Side-chain requirements of a minibinder against a Vagococcus bS18 acetyltransferase

A surface that mixes hydrophobic patches with charged groups and exposed backbone poses a chemical problem: a binder must cover the nonpolar parts while compensating the polar groups for the water they lose. The [ribosomal protein bS18]-alanine N-acetyltransferase from Vagococcus presents such a surface, here to a minibinder of 93 residues. All structures and binding outcomes discussed are computed predictions, not measurements.

Target sequence: MIKHKEEYGKEELAQRLWQISQASFDYGSPWNVDQFLADINNPVSHYVLVEKVEKVIGYVVFHQVLDEAEVINIAVLPEFKGKKVAQELLEYGLKEIGENVQQVFLEVRETNDSAKGLYLKVGFEEIGRRKAYYHHPEEDGLVMRWQTN

Starting binder: GISKEDREILEFFEGLIREMKKLVRAIDYFPDRLTKEELEEVKEELEEIQKEVEKEYYKLIDKVKNPEVKRKMKVLFGWSEWYKKNPDLLKVA

Predicted complex (target, then binder):
Amino acid sequence: MIKHKEEYGKEELAQRLWQISQASFDYGSPWNVDQFLADINNPVSHYVLVEKVEKVIGYVVFHQVLDEAEVINIAVLPEFKGKKVAQELLEYGLKEIGENVQQVFLEVRETNDSAKGLYLKVGFEEIGRRKAYYHHPEEDGLVMRWQTN
Amino acid sequence: GISKEDREILEFFEGLIREMKKLVRAIDYFPDRLTKEELEEVKEELEEIQKEVEKEYYKLIDKVKNPEVKRKMKVLFGWSEWYKKNPDLLKVA
């Protein structure tokens, strides 16, 4: 079931998203709880959440400013990976913001082939690289862009 | 409806936000297309536009009569302030 950030207490949601992120990323959550909380309070943030058995199991975060948006963070609990949950989140989120959006950007670890495959499938294309953008371990970030026609 | 004055204020403020977004995009999405010196110049220009956004927001917000225009300006200014306060947030898709 798709849900939005407004359906939850902010502190409770921040803690839950951190737990998902901590379990999902190979090297732990790139955001701490306070960063999730700050972004939940960000007026341009759009959170799309998927809930199973009354618990959030995956999320995507968009920032939308004027006619541009960014995918800022996305994660799915490991036991739900490979079930198209991330694809559903991304496609649903793009549909929700897409009426007013001309471009969407994202950054991804250069070695994350599964995520890159998903983004290419959805219609993103690689447009750049951020040298040493990620840490622990150090790794370049790839920049990808989706455009409306 | 939206008055001509409110529309012009909104368009002006949106213009400042677009200039800021352009610089943010250059820093965040295309830093490998800039020399070290060019990157520092863009960062300085970003700081200047952030000050202008703040100055113009407080100068103009109380002149706006239409509530929807005021709300849109508040959201855009909120993003500008959020970006300033959260420089270390990783983008991770």
């Amino acid at each position: 079931m798709i849900k939005h950030k407004e359906e939850y207490g902010k502190e409770e949601l921040a803690q839950r998203l951190w737990q998902i992120s901590q379990a999902s990323f190979d090297y732990g959550s790139p955001w701490n709880v306070d960063q999730f909380l700050a972004d939940i309070n960000n007026p341009v943030s759009h959170y799309v959440l998927v809930e199973k058995v009354e618990k959030v199991i995956g999320y995507v975060v968009f920032h939308q400013v004027l006619d541009e948006a960014e995918v800022i963070n996305i994660a799915v609990l490991p036991e739900f990976k490979g079930k198209k949950v991330a694809q559903e989140l991304l496609e649903y989120g793009l549909k929700e913001i897409g009426e007013n959006v001309q471009q969407v950007f994202l950054e991804v670890r250069e070695t994350n082939d599964s995520a890159k495959g998903l983004y290419l499938k959805v219609g993103f294309e690689e447009i750049g690289r951020r040298k040493a953008y990620y840490h622990h371990p150090e790794e370049d970030g790839l920049v990808m862009r989706w455009q409306t026609n | 409806g939206i008055s001509k004055e409110d529309r012009e204020i909104l368009e002006f403020f949106e213009g400042l936000i677009r200039e800021m977004k352009k610089l943010v995009r250059a820093i965040d999405y295309f830093p490998d297309r800039l020399t070290k010196e060019e990157l520092e110049e863009v960062k300085e220009e970003l700081e200047e536009i952030q000050k202008e956004v703040e100055k113009e927001y407080y100068k103009l917000i109380d002149k706006v009569k239409n509530p929807e225009v005021k709300r849109k300006m508040k959201v855009l200014f909120g993003w500008s302030e959020w970006y300033k306060k959260n420089p270390d947030l990783l983008k991770v898709a």

Initially, the binder's first helix runs across the target's Val65, Leu66, Glu68, Glu70, Phe105 and Arg130. Its third helix meets the target's Asn42 to Val44, His63, Val65 and Leu66. Its C-terminal tail, Leu89 to Ala93, forms backbone hydrogen bonds with the target's Trp31, Ile72, Ile74, Glu107, Tyr119, Tyr133 and Tyr134. Each mutant is made from, and compared with, the best binder so far, called the working design. Mutations are always in the binder and come in groups, so individual contributions can only be inferred.

For Gly78Ile with Ala93Lys, the computed result is much weaker binding. Ile78, in the third helix, adds packing against the target's Pro43. However, the terminal alanine had rested on the target's Leu106 and Tyr119, hydrogen bonding through its backbone to Glu107 and Tyr119. Lysine gives all this up and lies near the target's like-charged Arg109, suggesting that it cannot fit the alanine's place.

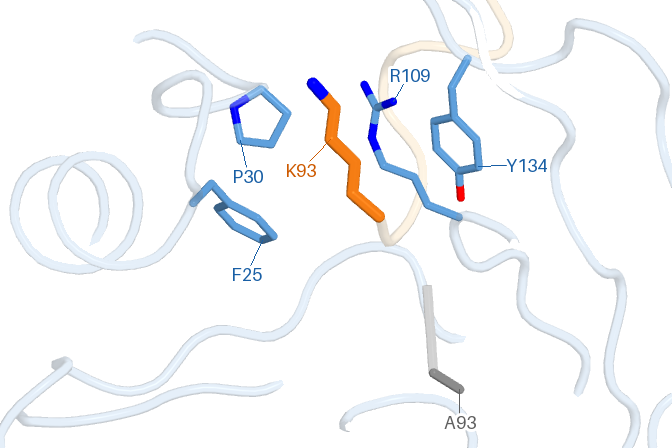
Ala93Lys near the target's Phe25, Pro30, Arg109 and Tyr134, with the old binder overlaid on the new pose, the old side chain gray, the new one orange and target residues blue. Throughout, dashed lines are the polar contacts of just the one model drawn; the text counts only contacts that most of the models share.

Gly78Met, Trp79Ile and Trp82Asn yield a binder predicted to grip far less firmly. No reliable binding arrangement emerges. The third helix's Trp79 had covered the target's Val44 and Val65, and Trp82 its Asn42 and His63; smaller side chains probably cannot replace those broad rings.

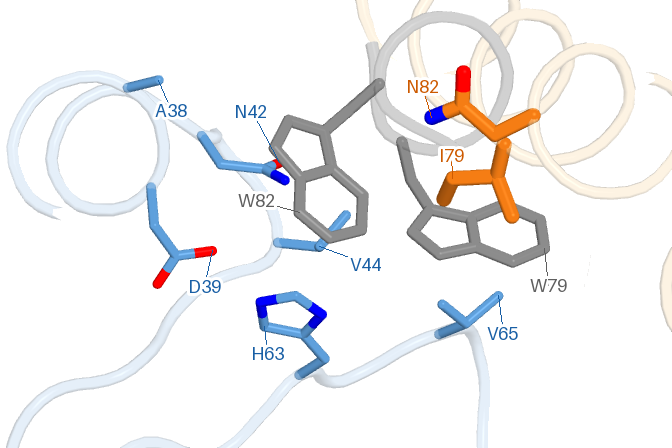
Trp79Ile and Trp82Asn with the target's Ala38, Asp39, Asn42, Val44, His63 and Val65.

With Lys21Tyr, Asp28Leu and Ala93Met, predicted affinity is lost. The binder shifts on the target. In the first helix, Tyr21 trades a salt bridge with the target's Glu68 for a hydrogen bond to Glu70, while Leu28 loses the aspartate's bonds to the target's Arg130. Met93 forfeits the terminal hydrogen bonds and only grazes the target's Tyr134.

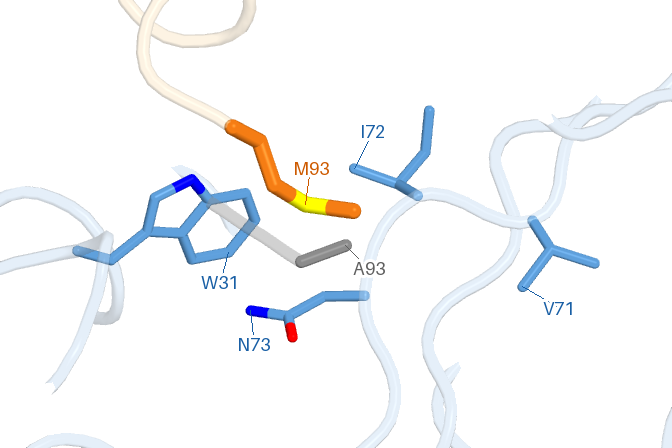
Ala93Met with the target's Trp31, Val71, Ile72 and Asn73, the old binder overlaid on the new pose.

Given Arg25Asn, Leu90Tyr and Ala93Ile, the mutant is expected to fall short of the working design. Arg25 had bridged to the target's Glu68 and leaned on Phe105; Leu90 had met its Trp31 and Tyr133. Neither replacement holds a stable contact. Ile93 moves to the target's Asn73, so a branched residue also appears too large for the terminal site.

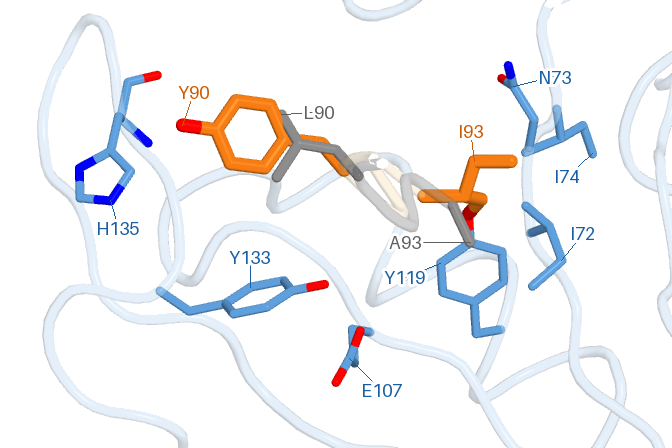
Ala93Ile and Leu90Tyr among the target's Ile72, Asn73, Glu107, Tyr119 and Tyr133.

Predicted affinity for the Arg25Leu, Arg33Glu and Lys91Ile mutant goes up. Leu25 gives up the salt bridge but stays on the target's Phe105, a natural partner for a nonpolar side chain, and Glu33 makes no lasting contact. Ile91 retains the lysine's packing and backbone bonds, shedding both attraction to the target's Glu70 and repulsion from Arg130. Nearby, the binder's Tyr29 and Phe30 gain the target's Leu106 and Val143, respectively, and closer nonpolar packing may outweigh the lost salt bridges. This mutant becomes the working design.

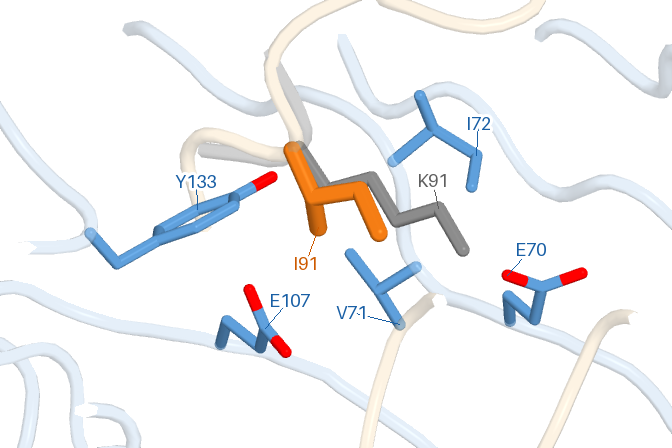
Lys91Ile beside the target's Glu70, Val71, Ile72, Glu107 and Tyr133.

Lys21Leu with Ala93Met gives much weaker computed binding. Leu21 keeps contact with the target's Val65 and adds Glu68. Met93 finds the target's Ile74 and Tyr119 but lacks the alanine's hydrogen bonds, and the binder's Leu90 loses its bond to the target's Trp31. Extra bulk at the terminus seems to unsettle the tail.

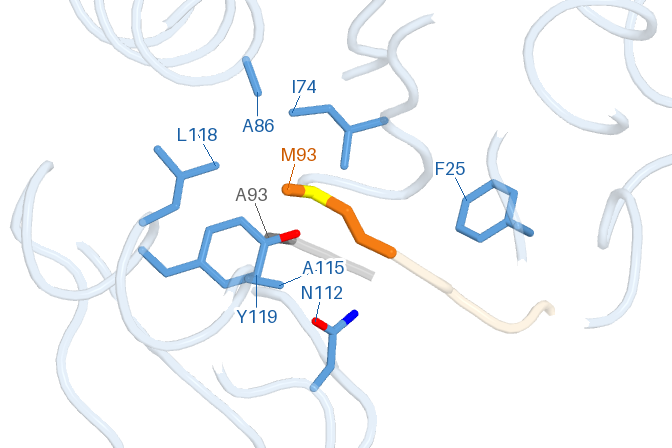
Ala93Met near the target's Phe25, Ile74, Leu118 and Tyr119, the old binder overlaid on the new pose.

Arg18Asn, Leu25Val and Pro31Ser produce a binder modelled to hold the target far less firmly. Its placement is uncertain. These first-helix residues had packed against the target's Leu66, Phe105 and Arg130, respectively, with Arg18 also bridging to Asp67. Each replacement offers less nonpolar surface, which plausibly loosens the helix.

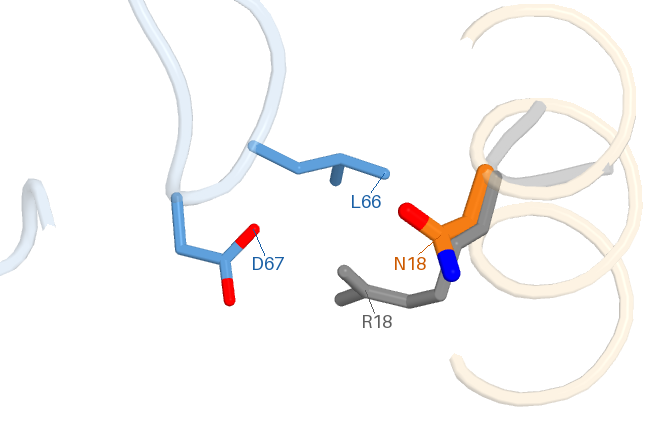
Arg18Asn beside the target's Leu66 and Asp67, with the mutant overlaid on the earlier pose.

As a result of Ile17Phe, Ile27Ala and Leu89Tyr, much predicted affinity is lost. No dependable pose is found. Ile17 had rested on the target's Leu66 and Leu89 on its Trp31 and Gln35, whereas Ile27 was marginal to the interface. Aromatic rings may crowd these aliphatic contacts.

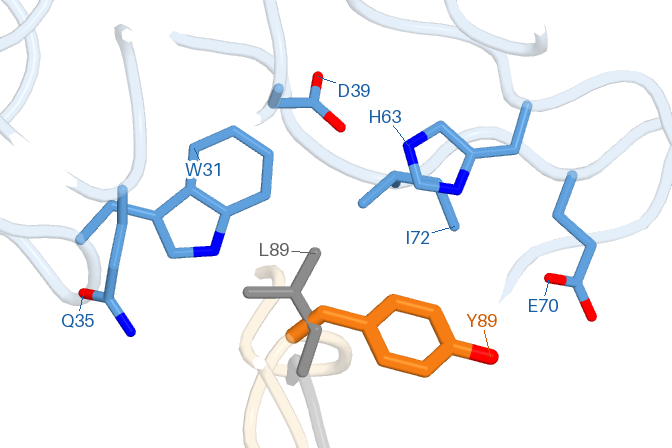
Leu89Tyr with the target's Trp31, Gln35, Asp39, His63, Glu70 and Ile72.

Arg18Val, Gly78Phe and Leu89Ile are expected to leave the mutant well below the working design. The binder docks differently: Val18 leaves the target's Leu66 and Asp67 for Arg130 and Tyr133, Phe78 lands on its Val44 and Val65, and Ile89 merely brushes its Trp31. The rearrangement obscures which mutation is responsible.

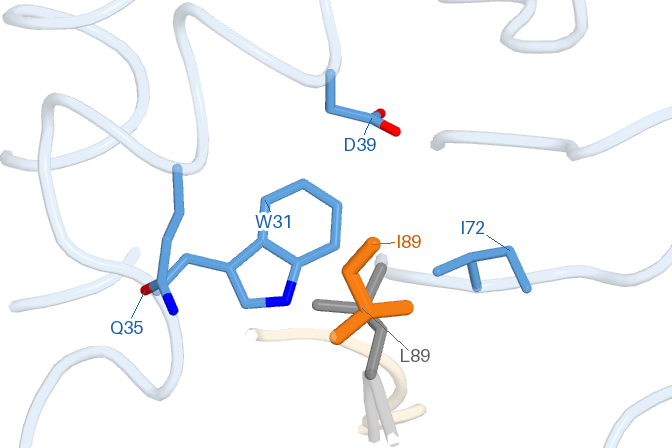
Leu89Ile with the target's Trp31, Gln35, Asp39 and Ile72.

With Lys21Asn, Glu44Lys and Ile91Lys, predicted affinity rises. Asn21 still touches the target's Val65, and position 44, in the second helix, makes no stable contact before or after. The restored Lys91 regains its salt bridge to the target's Glu70, now without the close approach to Arg130, while the binder's Leu25 spreads onto the target's Glu68 and Glu70. Since both directions of exchange at position 91 accompany gains, neither residue is shown to be superior. All three mutations enter the working design.

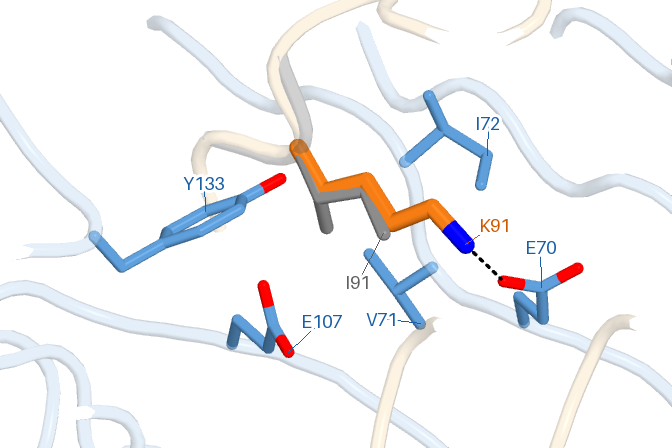
Ile91Lys beside the target's Glu70, Val71, Ile72, Glu107 and Tyr133.

Computed binding is much weaker for Arg18Leu with Asp32Thr. The complex has no well-defined arrangement. Arg18 had packed on the target's Leu66, while Asp32 lay lightly against its Arg129 to Lys131. Both charges may complement their surroundings, but these modest contacts do not explain so large a loss.

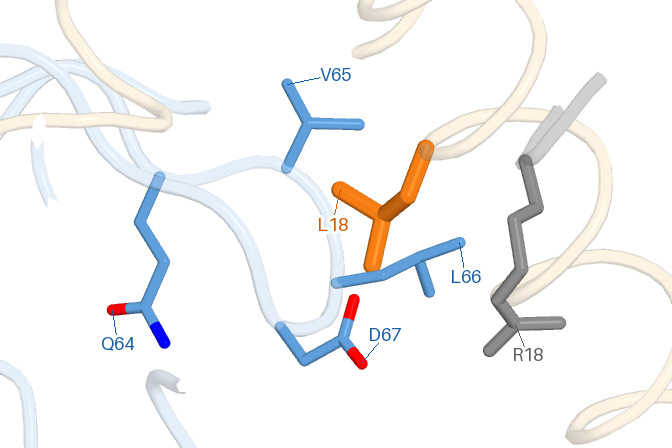
Arg18Leu near the target's Gln64 to Asp67, with the mutant overlaid on the earlier pose.

Val75Ile, Trp79Phe and Leu89Arg yield a far looser predicted grip. The two third-helix replacements keep their partners, the target's Pro43, Val44 and Val65. Arg89, however, abandons the target's Trp31 and Gln35 for a salt bridge with Glu70, and the binder's Ala93 loses its hydrogen bonds. The new charge pair may draw the tail out of position.

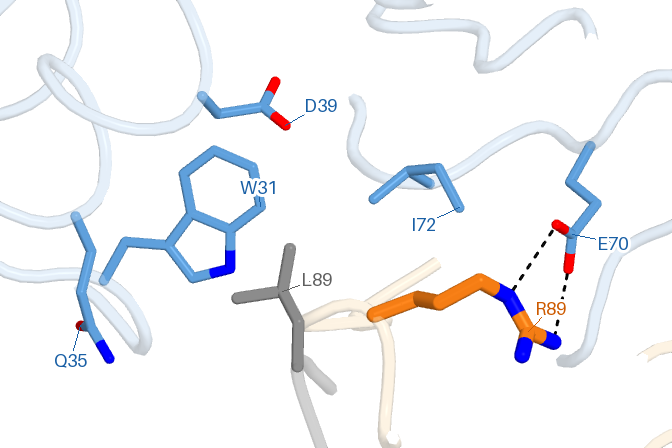
Leu89Arg with the target's Trp31, Gln35, Asp39, Glu70 and Ile72.

Leu25Phe, Lys84Gln and Val92Pro bring a large loss of modelled affinity. Phe25 in the binder keeps none of the leucine's contacts, and position 84 remains unengaged. Val92 had packed on the target's Phe25, Pro30 and Asn73 and paired with the backbone of Ile72. Proline, which lacks an amide hydrogen, loses that pairing and touches only the target's Tyr133.

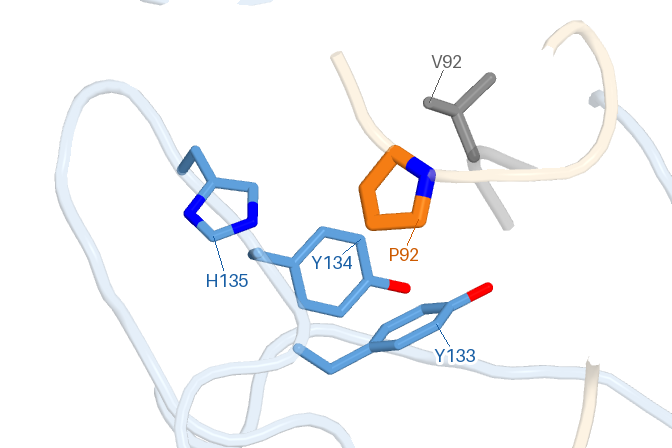
Val92Pro near the target's Tyr133, Tyr134 and His135, the old binder overlaid on the new pose.

Given Asp28Gln and Val92Met, the mutant is expected to surpass the working design. Asp28 had sat close to the target's like-charged Glu70. Neutral glutamine removes that repulsion, keeps the backbone bond to the target's Arg130 and adds hydrogen bonds to Glu107 and Tyr133. Met92 preserves the pairing with the target's Ile72 and the packing on Phe25 and Pro30, exchanging Asn73 for Tyr134. Either change could account for the gain, and both are carried forward.

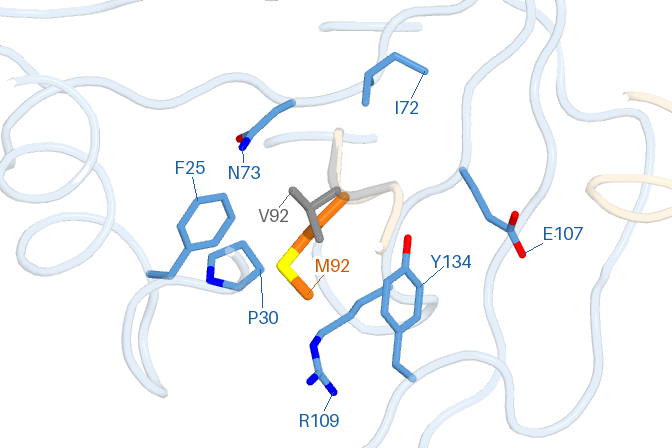
Val92Met among the target's Phe25, Pro30, Ile72, Asn73 and Tyr134.

Predicted affinity falls steeply with Gln28Asp, Trp79Tyr and Leu90Pro. The mutant cannot be placed reliably. Aspartate returns a negative charge to an acidic neighbourhood, and tyrosine offers the target's Val44 and Val65 a smaller ring. Proline probably disrupts the backbone bond that Leu90 had made to the target's Trp31 while packing on Pro30, Tyr133 and Tyr134.

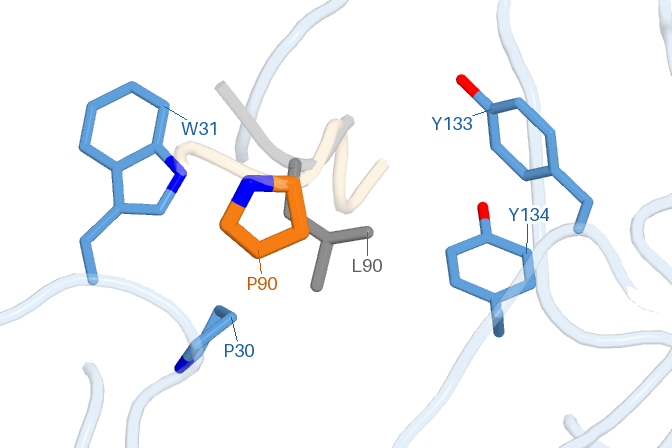
Leu90Pro with the target's Pro30, Trp31, Tyr133 and Tyr134.

Arg18His, Asn86Gln and Met92Ile give much weaker computed binding. His18 scarcely reaches the target's Leu66, Gln86 loses a faint contact with its Ala38, and the binder's Trp82 comes away from the target's Ala38 and Asp39. Ile92 remains well seated, trading the target's Tyr134 for Asn73 and a further backbone bond, so the loss may arise outside the tail.

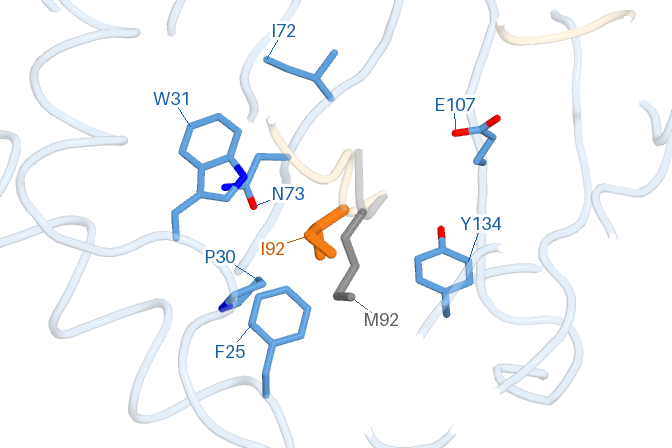
Met92Ile among the target's Phe25, Pro30, Ile72, Asn73 and Tyr134.

The best design overall carries Lys21Asn, Arg25Leu, Asp28Gln, Arg33Glu, Glu44Lys and Val92Met. It is predicted to bind far better than the starting binder, through a confidently modelled interface.

Final binder: GISKEDREILEFFEGLIREMNKLVLAIQYFPDELTKEELEEVKKELEEIQKEVEKEYYKLIDKVKNPEVKRKMKVLFGWSEWYKKNPDLLKMA

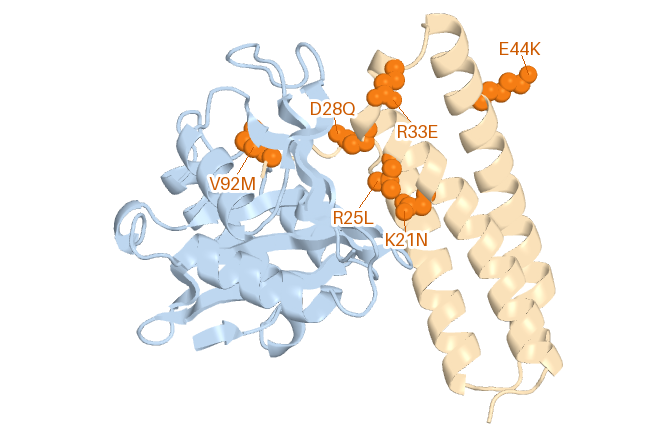
The final complex, with the target pale blue, the binder pale orange and side chains that differ from the start as orange spheres.

The predictions favor a tail anchored through its backbone. At binder position 93 they favor alanine, as every larger residue tried loses the hydrogen bonds to the target's Glu107 and Tyr119. Position 92 suits methionine or valine against the target's Phe25 and Pro30, position 91 accepts lysine or isoleucine, and leucines at 89 and 90 hold the region around the target's Trp31.

On the binder's first helix, the favored residues are leucine at 25 and aromatics at 29 and 30 over the target's Phe105, a neutral hydrogen-bonding glutamine at 28, and isoleucine at 17 and arginine at 18 against the target's Leu66. On the third helix, they are the tryptophans at 79 and 82, with glycine retained at 78. With the caveat that no mutation is tested alone, the predictions argue against bulk at the terminus, proline in the tail, and replacement of the binder's Arg18, Trp79 or Leu89, even when a new salt bridge is on offer.